# Interface substitutions in a nanobody against a Bacteroidales VOC domain-containing protein

The target, a VOC domain-containing protein from Bacteroidales or possibly one domain of it, has the sequence: MIAFFEIPTNDFDKSVAFYQALFGEKLEVSQFGDEKMACLMKDGKSVCSISSAPSFPGFSPSNGGVLVYLQLKDLEASVKTALDNGATLVTPKTKIQVDGWGYFAIIADPVGNRLGLYGDK

The starting binder is a nanobody (VHH) with the sequence: QVQLVESGGGLVQAGGSLRLSCAASGFTVSDYLMAWFRRAPGKEREFVAYIRAGDGSTEYTDSVKGRFTISRDHAKNTVSLQMNSLRPEDTAVYYCAKVERVGAYRNFYWGQGTRVTVSA

Modelled complex:
Amino acid sequence: MIAFFEIPTNDFDKSVAFYQALFGEKLEVSQFGDEKMACLMKDGKSVCSISSAPSFPGFSPSNGGVLVYLQLKDLEASVKTALDNGATLVTPKTKIQVDGWGYFAIIADPVGNRLGLYGDK
Amino acid sequence: QVQLVESGGGLVQAGGSLRLSCAASGFTVSDYLMAWFRRAPGKEREFVAYIRAGDGSTEYTDSVKGRFTISRDHAKNTVSLQMNSLRPEDTAVYYCAKVERVGAYRNFYWGQGTRVTVSA
Repeated sequence: MIAFFEIPTNDFDKSVAFYQALFGEKLEVSQFGDEKMACLMKDGKSVCSISSAPSFPGFSPSNGGVLVYLQLKDLEASVKTALDNGATLVTPKTKIQVDGWGYFAIIADPVGNRLGLYGDK
Repeated sequence: QVQLVESGGGLVQAGGSLRLSCAASGFTVSDYLMAWFRRAPGKEREFVAYIRAGDGSTEYTDSVKGRFTISRDHAKNTVSLQMNSLRPEDTAVYYCAKVERVGAYRNFYWGQGTRVTVSA
């Protein structure tokens, strides 16, 4: 069970625009000096944040580390939205060859984080 | 147990200087983001300055840039705010804070505050 996760950015406005498009939702922005966050809210709680966090050394865009796979409304639509908004394709739509699983893709967001996308179709 | 004790406030004429100090115990100041906030009469607390964990880089609210300097002393485990060219608008209770980041949230640990009054 995941309580929340964070996506680092070194270009806050670019990342917020991208993730608002990908999620199809407005993010709640807050700021503390040069620390910035944009949060995806569900039932009054932040479940994902886009963070510009200079006070957290080493928390920066990377193509390594933990890979999260998001289930959004439609895998093909989500991939298209991502690419239209500055992502690059890392792994195209691919069937998971395990009974009961669908398809995945992997993108790099506009600042270089890897992100998985998942769909039943 | 986190404790923060501010000192150095007082009455000063416009154009003068004061140095605020924050003595910390229960943690090492260089491991955390440390900040100064202030609350003017009838207003909410507002950010003044912070110093980042690790490299010690700093950030200031626009109205104090060039006049205020935040610093820390590892040996004494203190954070200081040097306030130069003070203006009546700087009149407030000044608070030291330890700031912890928890995902999208911030936990603040506050001192009791020290009063600064800048007379015209």

The site combines target strand residues, including E6, F32, E35 and S46, with loop residues such as F4, G33, D34, P54 and S55. In the starting model, binder residues L33, F37, F47, Y50, V99 and F108 gather around the ring of target F32. CDR2 meets target D34, while in CDR3, R101 and R106 form salt bridges with target E6 and E35, respectively.

All structures and outcomes described here come from computation, and none from experiment. Residues are numbered sequentially along each chain, without an antibody numbering scheme. Each mutant is made from, and compared with, the incumbent, meaning the best design up to that point.

## CDR1 and the margins of the site

The first mutant carries L33I in CDR1, where the leucine rests against target F32 and S55. The substitution is expected to reduce affinity and is not kept. The mutant cannot be placed reliably on the target, so its contacts are unknown. Isoleucine branches closer to the backbone than leucine, a shape that may fit poorly among the neighbors present in the starting design.

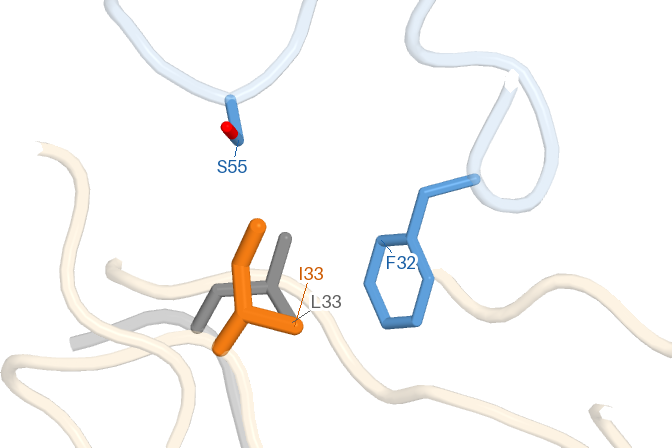
Binder substitution L33I is shown with target F32 and S55, with the old side chain in gray, the new one in orange and target residues in blue. Throughout, dashed lines are the polar contacts of just the one model drawn; the text counts only contacts that most of the models share.

G103S adds a small polar side chain to a CDR3 glycine that only grazes target F4, E6 and M37. The predicted effect is negative, and glycine stays. No dependable binding geometry emerges. The loop may lie too close to the target to admit a side chain, or it may need a backbone conformation that glycine adopts most easily.

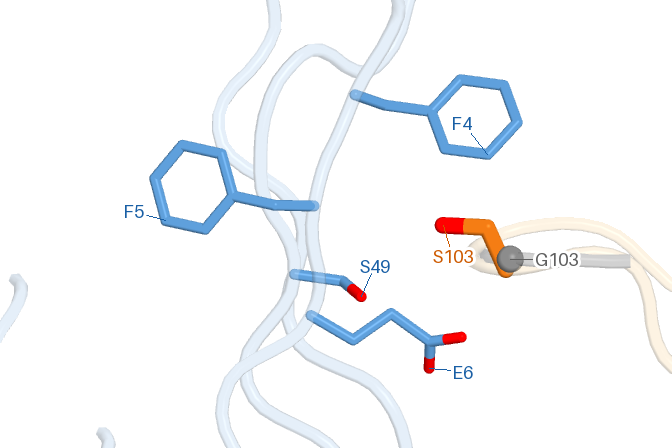
Binder substitution G103S is shown with target F4, F5, E6 and S49.

In CDR2, G54L replaces a glycine that has no consistent contact with the target. This mutant is disfavored by the calculation and set aside. Its placement is uncertain, and no original contact accounts for the result. In this setting the leucine may restrict the loop without gaining anything in return.

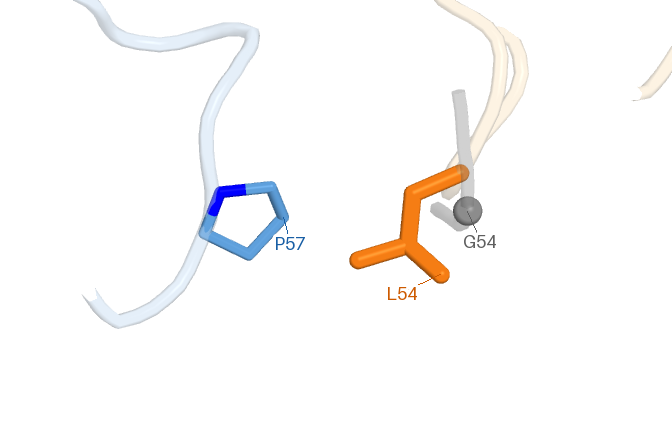
Binder substitution G54L is shown with target P57.

## CDR2 and the target loop at G33 and D34

The next mutant combines L33S, Y50K and V102S. Binder L33 touches target F32 and S55, binder Y50 lies against target F32 and G33 and hydrogen-bonds to D34, and binder V102 brushes target F4. Together the substitutions are expected to reduce affinity, and none is retained. The model gives no trustworthy complex. Loss of nonpolar surface around target F32 is a plausible cause, although the individual effects cannot be separated.

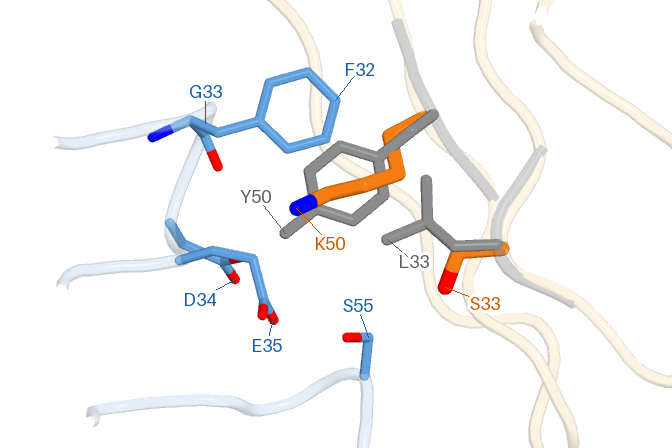
Y50K and L33S are shown with target F32, G33, D34, E35 and S55, with the mutant superimposed on the earlier design's pose.

R52S, S57K and Y105F are introduced together. Binder R52 forms a salt bridge with target D34 and leans on P54 and S55, whereas binder S57 has no stable partner. Binder Y105 contacts target F4 and hydrogen-bonds to the backbone of target S46. The combination has a negative predicted effect, so the incumbent stands. The new contacts are unresolved, but serine cannot form a salt bridge and phenylalanine lacks the tyrosine hydroxyl, so polar interactions may be lost without compensation.

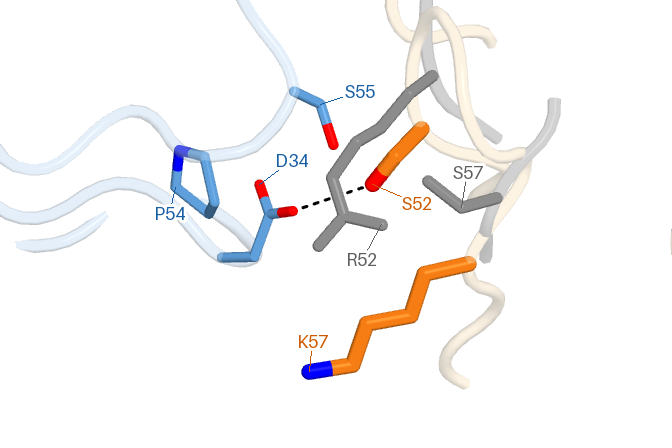
Binder substitutions R52S and S57K are shown with target D34, P54 and S55.

Another mutant joins Y50K to R101N and R106K. Binder Y50 contacts target F32, G33 and D34. Binder R101 pairs with target E6, hydrogen-bonds to S51 and touches F56, while binder R106 pairs with target E35. The calculation disfavors this set, which is dropped. With no reliable structure, the cause can only be inferred: asparagine removes the charge facing target E6, and lysine at binder position 50 brings a charge beside the nonpolar ring of target F32.

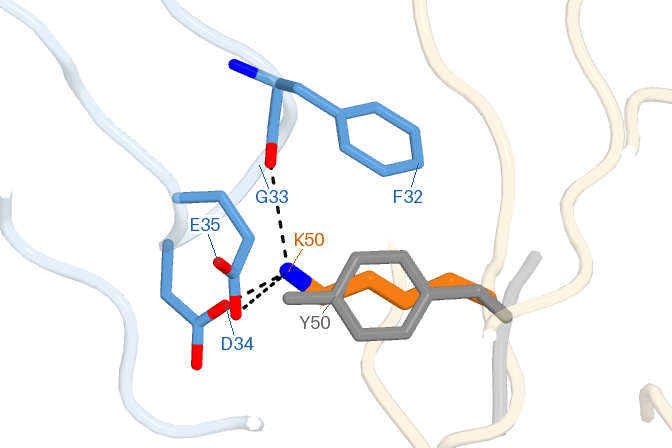
Binder substitution Y50K is shown with target F32, G33, D34 and E35.

## CDR3 near target F4 and S46

Y105R changes only the tyrosine that meets target F4 and the backbone of S46. Affinity is expected to fall, and the tyrosine is kept. The model does not settle on a bound arrangement. A positive charge may be unwelcome next to the nonpolar target F4, particularly with target K45 nearby.

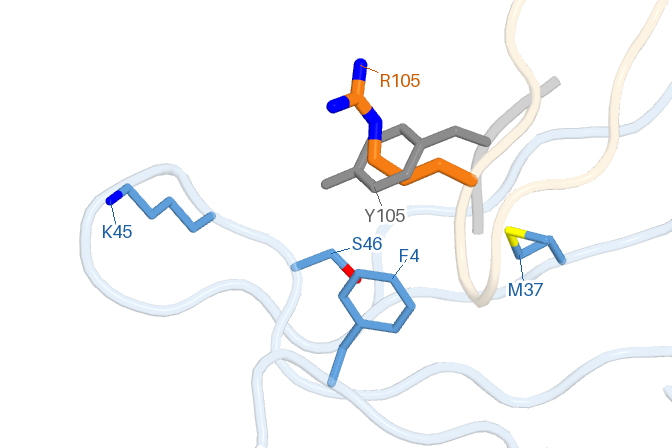
Binder substitution Y105R is shown with target F4, M37, K45 and S46.

A104R, Y105R and R106K alter consecutive CDR3 residues. The alanine lightly touches target M37, C39, S46 and S49, the tyrosine contacts target F4 and S46, and the arginine pairs with target E35. The predicted effect is negative, leaving the starting design as the incumbent. No contacts can be assigned with confidence. Arginine may be too large for the space around binder position 104, but Y105R is already disfavored alone and could account for the result.

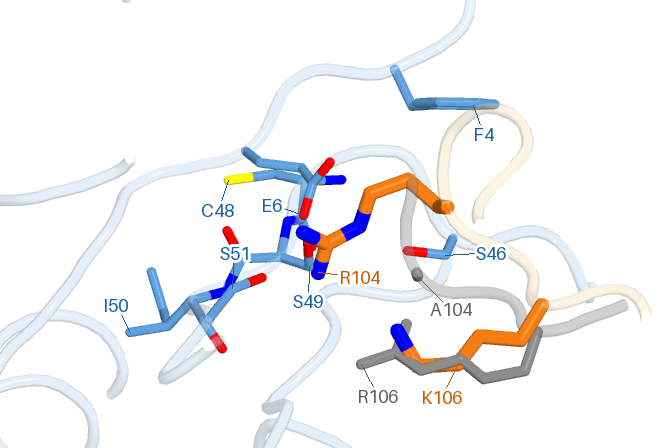
A104R and R106K are shown with target F4, E6, S46, C48, S49, I50 and S51, with the mutant superimposed on the earlier design's pose.

## The CDR loops around target F32 to M37

L33I, R52N and G54L are combined next. In the incumbent, L33 touches target F32 and S55, R52 engages target D34, P54 and S55, and G54 makes no lasting contact. This mutant is favored by the calculation and becomes the incumbent, carrying all three substitutions forward.

Binder I33 now lies against target F32, G33 and E35. Binder N52 contacts target G33 and D34 and hydrogen-bonds to the D34 backbone, while the backbone of binder L54 bonds to target S55. Elsewhere, binder A104 settles against target C39. Target D34 loses its hydrogen bond with binder Y50, but also its close approach to the similarly charged binder E59. These changes suggest a reseating of the target loop that trades a salt bridge for backbone hydrogen bonds and less repulsion. L33I and G54L are each disfavored alone, so context appears to matter, but R52N has not been isolated and cannot take sole credit.

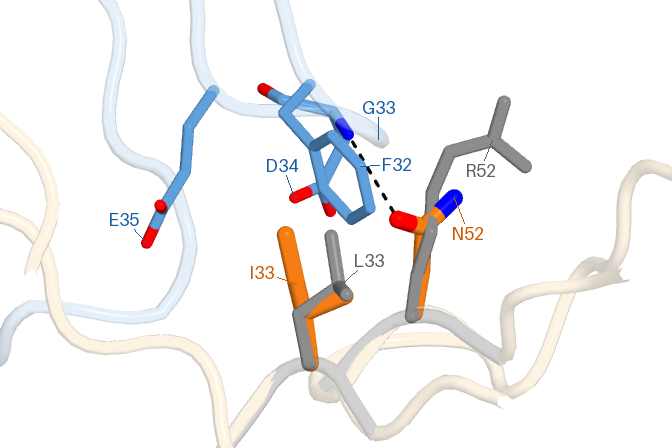
L33I and R52N are shown with target F32, G33, D34 and E35, with the old binder superimposed on the new pose.

On this background, G103N replaces the glycine that skims target F4, E6, M37 and S49. The substitution is expected to reduce affinity sharply and is discarded. No credible complex is obtained. Since serine and asparagine are both disfavored here, on different backgrounds, the position probably depends on the small size or backbone freedom of glycine.

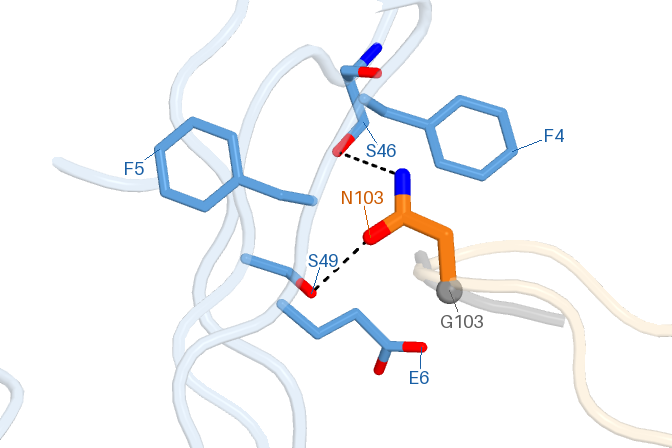
Binder substitution G103N is shown with target F4, F5, E6, S46 and S49.

A35M, Y50K and V99R all change binder residues that touch target F32, with the tyrosine also reaching target G33. The predicted effect is strongly negative, and the incumbent is unchanged. Although the bound geometry is undetermined, a likely explanation is that added bulk and positive charge spoil the nonpolar pocket that receives the ring. No single substitution can be blamed.

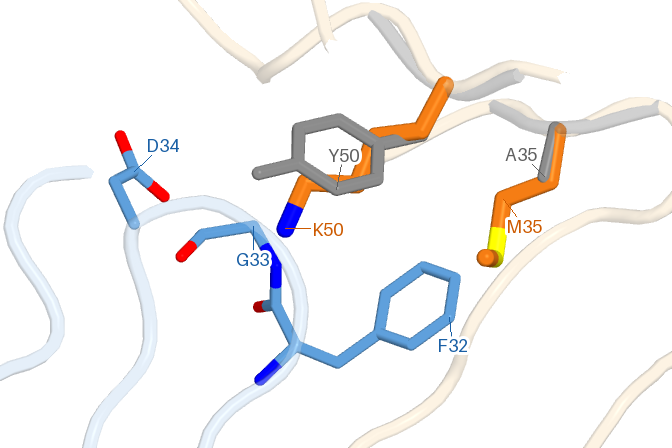
Y50K and A35M are shown with target F32, G33 and D34, with the mutant superimposed on the earlier design's pose.

## CDR3 along the target strands

Y105L replaces a tyrosine that, in the present incumbent, rests on target S46 and hydrogen-bonds to its backbone. Predicted affinity is essentially unchanged, and the incumbent keeps Y105. The leucine makes only a glancing contact with target M37. The hydrogen bond therefore seems dispensable on this background, and the earlier penalty for arginine may owe more to its charge than to the loss of tyrosine.

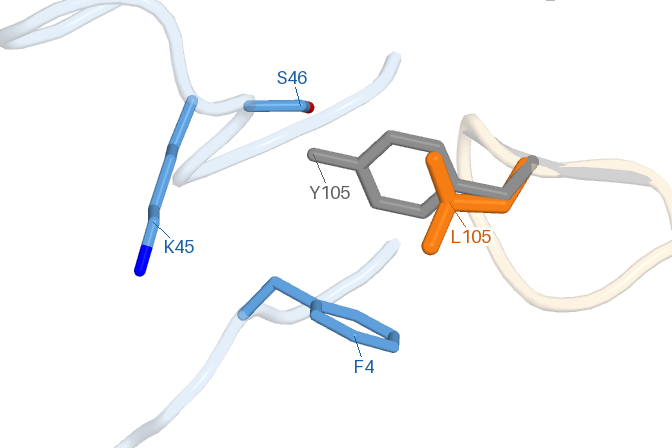
Binder substitution Y105L is shown with target F4, K45 and S46.

Y105L then appears alongside R101Y and F108Y. Binder R101 forms a salt bridge with target E6 and lies along E35 and M37, binder Y105 meets target S46, and binder F108 touches target F32. The calculation heavily disfavors the mutant, and it is not adopted. Its contacts cannot be established. Because Y105L alone is neutral, suspicion falls on the lost charge opposite target E6, the added hydroxyl near target F32, or both.

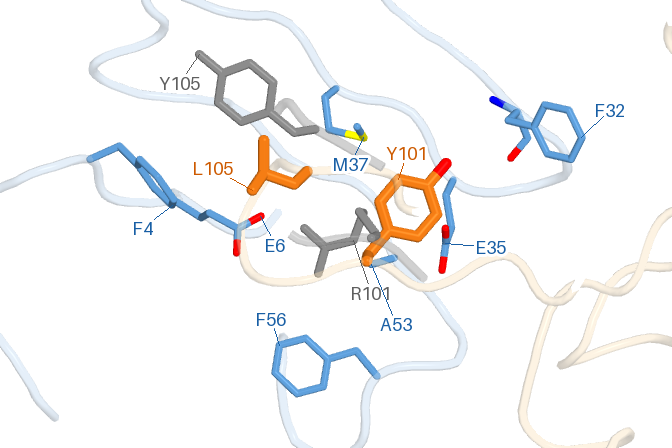
R101Y and Y105L are shown with target F4, E6, F32, E35, M37, A53 and F56, with the mutant superimposed on the earlier design's pose.

## Side-chain packing at target F32 and C39

Y50L exchanges the CDR2 tyrosine, which covers target F32 and G33, for a smaller aliphatic residue. It is expected to enhance affinity greatly, and the mutant becomes the incumbent. Leucine touches the same target residues, so the contacts alone do not explain the gain. One possibility is that the tyrosine, having already lost its hydrogen bond to target D34, holds an unneeded hydroxyl and a bulky ring where leucine fits more comfortably.

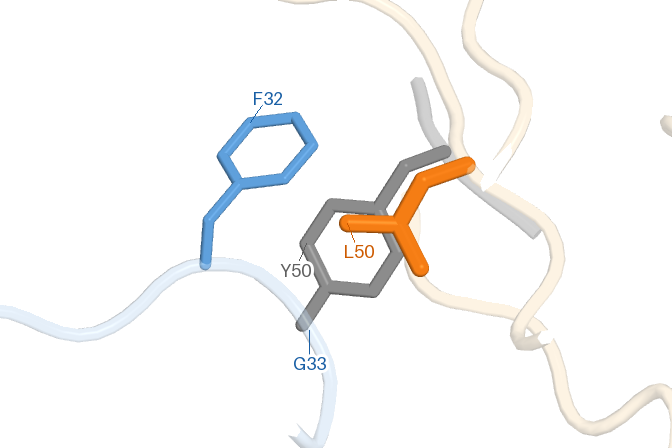
Binder substitution Y50L is shown with target F32 and G33.

I33L restores the original CDR1 residue in place of an isoleucine that contacts target F32 and E35. The predicted effect is large and negative, so isoleucine is retained. Leucine keeps the contact with target F32 but not with E35. Binder N52 also loses target G33, the backbone bond from binder L54 to target S55 disappears, and binder E59 comes against target G33. Isoleucine thus appears to support the altered CDR2 arrangement. The preference is the reverse of that in the starting design, showing that the favored isomer depends on the surrounding residues.

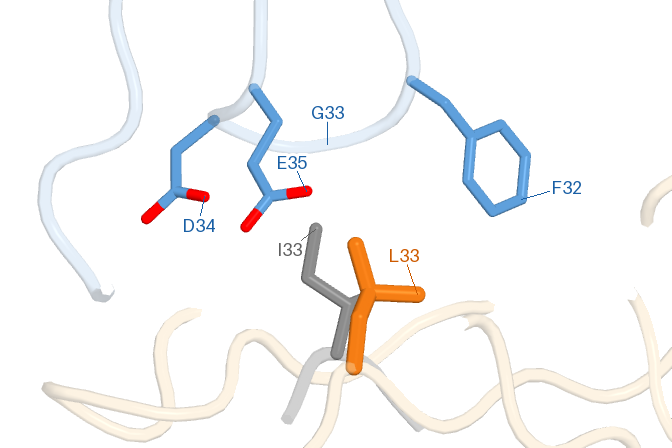
Binder substitution I33L is shown with target F32, G33, D34 and E35.

A104T enlarges the CDR3 alanine that sits against target C39. The mutant is strongly disfavored by the calculation, and alanine remains. Threonine contacts target F4 and S49 and hydrogen-bonds to S46, while binder R101 leaves target E35 and M37 for F56. The branched side chain may displace the loop, at a cost that the new hydrogen bond does not repay.

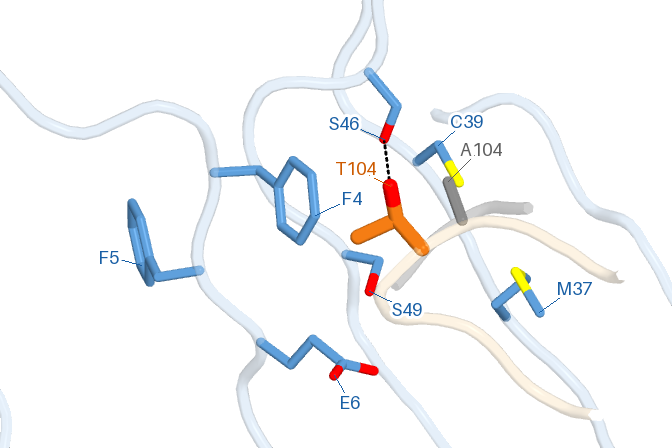
Binder substitution A104T is shown with target F4, F5, E6, M37, C39, S46 and S49.

I33H, G103M and Y105K span CDR1 and CDR3. The isoleucine contacts target F32 and E35, the glycine lies lightly over target F4, E6, M37, S49 and S51, and the tyrosine bonds to the backbone of target S46. A steep reduction in affinity is expected, and the incumbent is kept. The model offers no reliable placement. The result agrees with the sensitivity of binder positions 33 and 103 and with the earlier penalty for a positive residue at 105, although it isolates none of them.

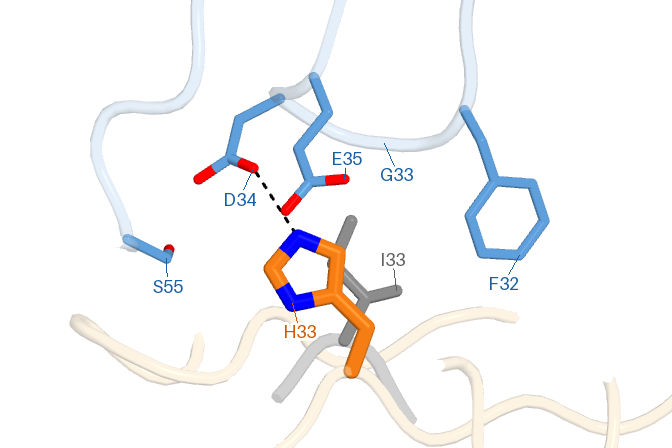
Binder substitution I33H is shown with target F32, G33, D34, E35 and S55.

## The interface as a whole

The best design overall carries L33I, Y50L, R52N and G54L and has the sequence: QVQLVESGGGLVQAGGSLRLSCAASGFTVSDYIMAWFRRAPGKEREFVALINALDGSTEYTDSVKGRFTISRDHAKNTVSLQMNSLRPEDTAVYYCAKVERVGAYRNFYWGQGTRVTVSA

The calculation strongly favors it over the starting design, and its interface is predicted with moderate confidence.

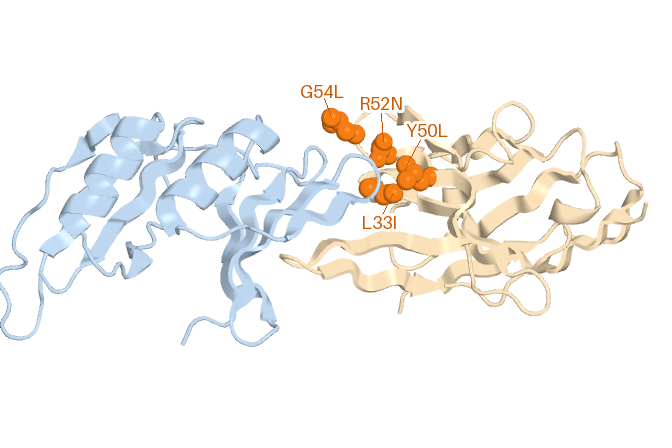
The whole final complex is shown with the target in pale blue, the binder in pale orange and the side chains that differ from the start as orange spheres.

The predictions favor a binder that encloses target F32 in a nonpolar pocket, formed here by I33, A35, F37, F47, L50, V99 and F108. Leucine is strongly preferred to tyrosine at binder position 50 in this setting. Isoleucine at 33 is favored in the company of binder N52, which bonds to the backbone of target D34, and L54, which touches target P54 and bonds through its backbone to S55. These three residues are best treated as a unit.

In CDR3, the favored design keeps R101 paired with target E6, and R106 hydrogen-bonded to target S30 and the backbone of E35. The predictions prefer glycine at binder position 103 and alanine at 104, whereas 105 accepts either tyrosine or leucine. They argue against enlarging 103 or 104 and against a positive charge at 105. On the weaker evidence of combined substitutions, they also discourage removing the charge at 101 or placing charged side chains in the pocket around target F32.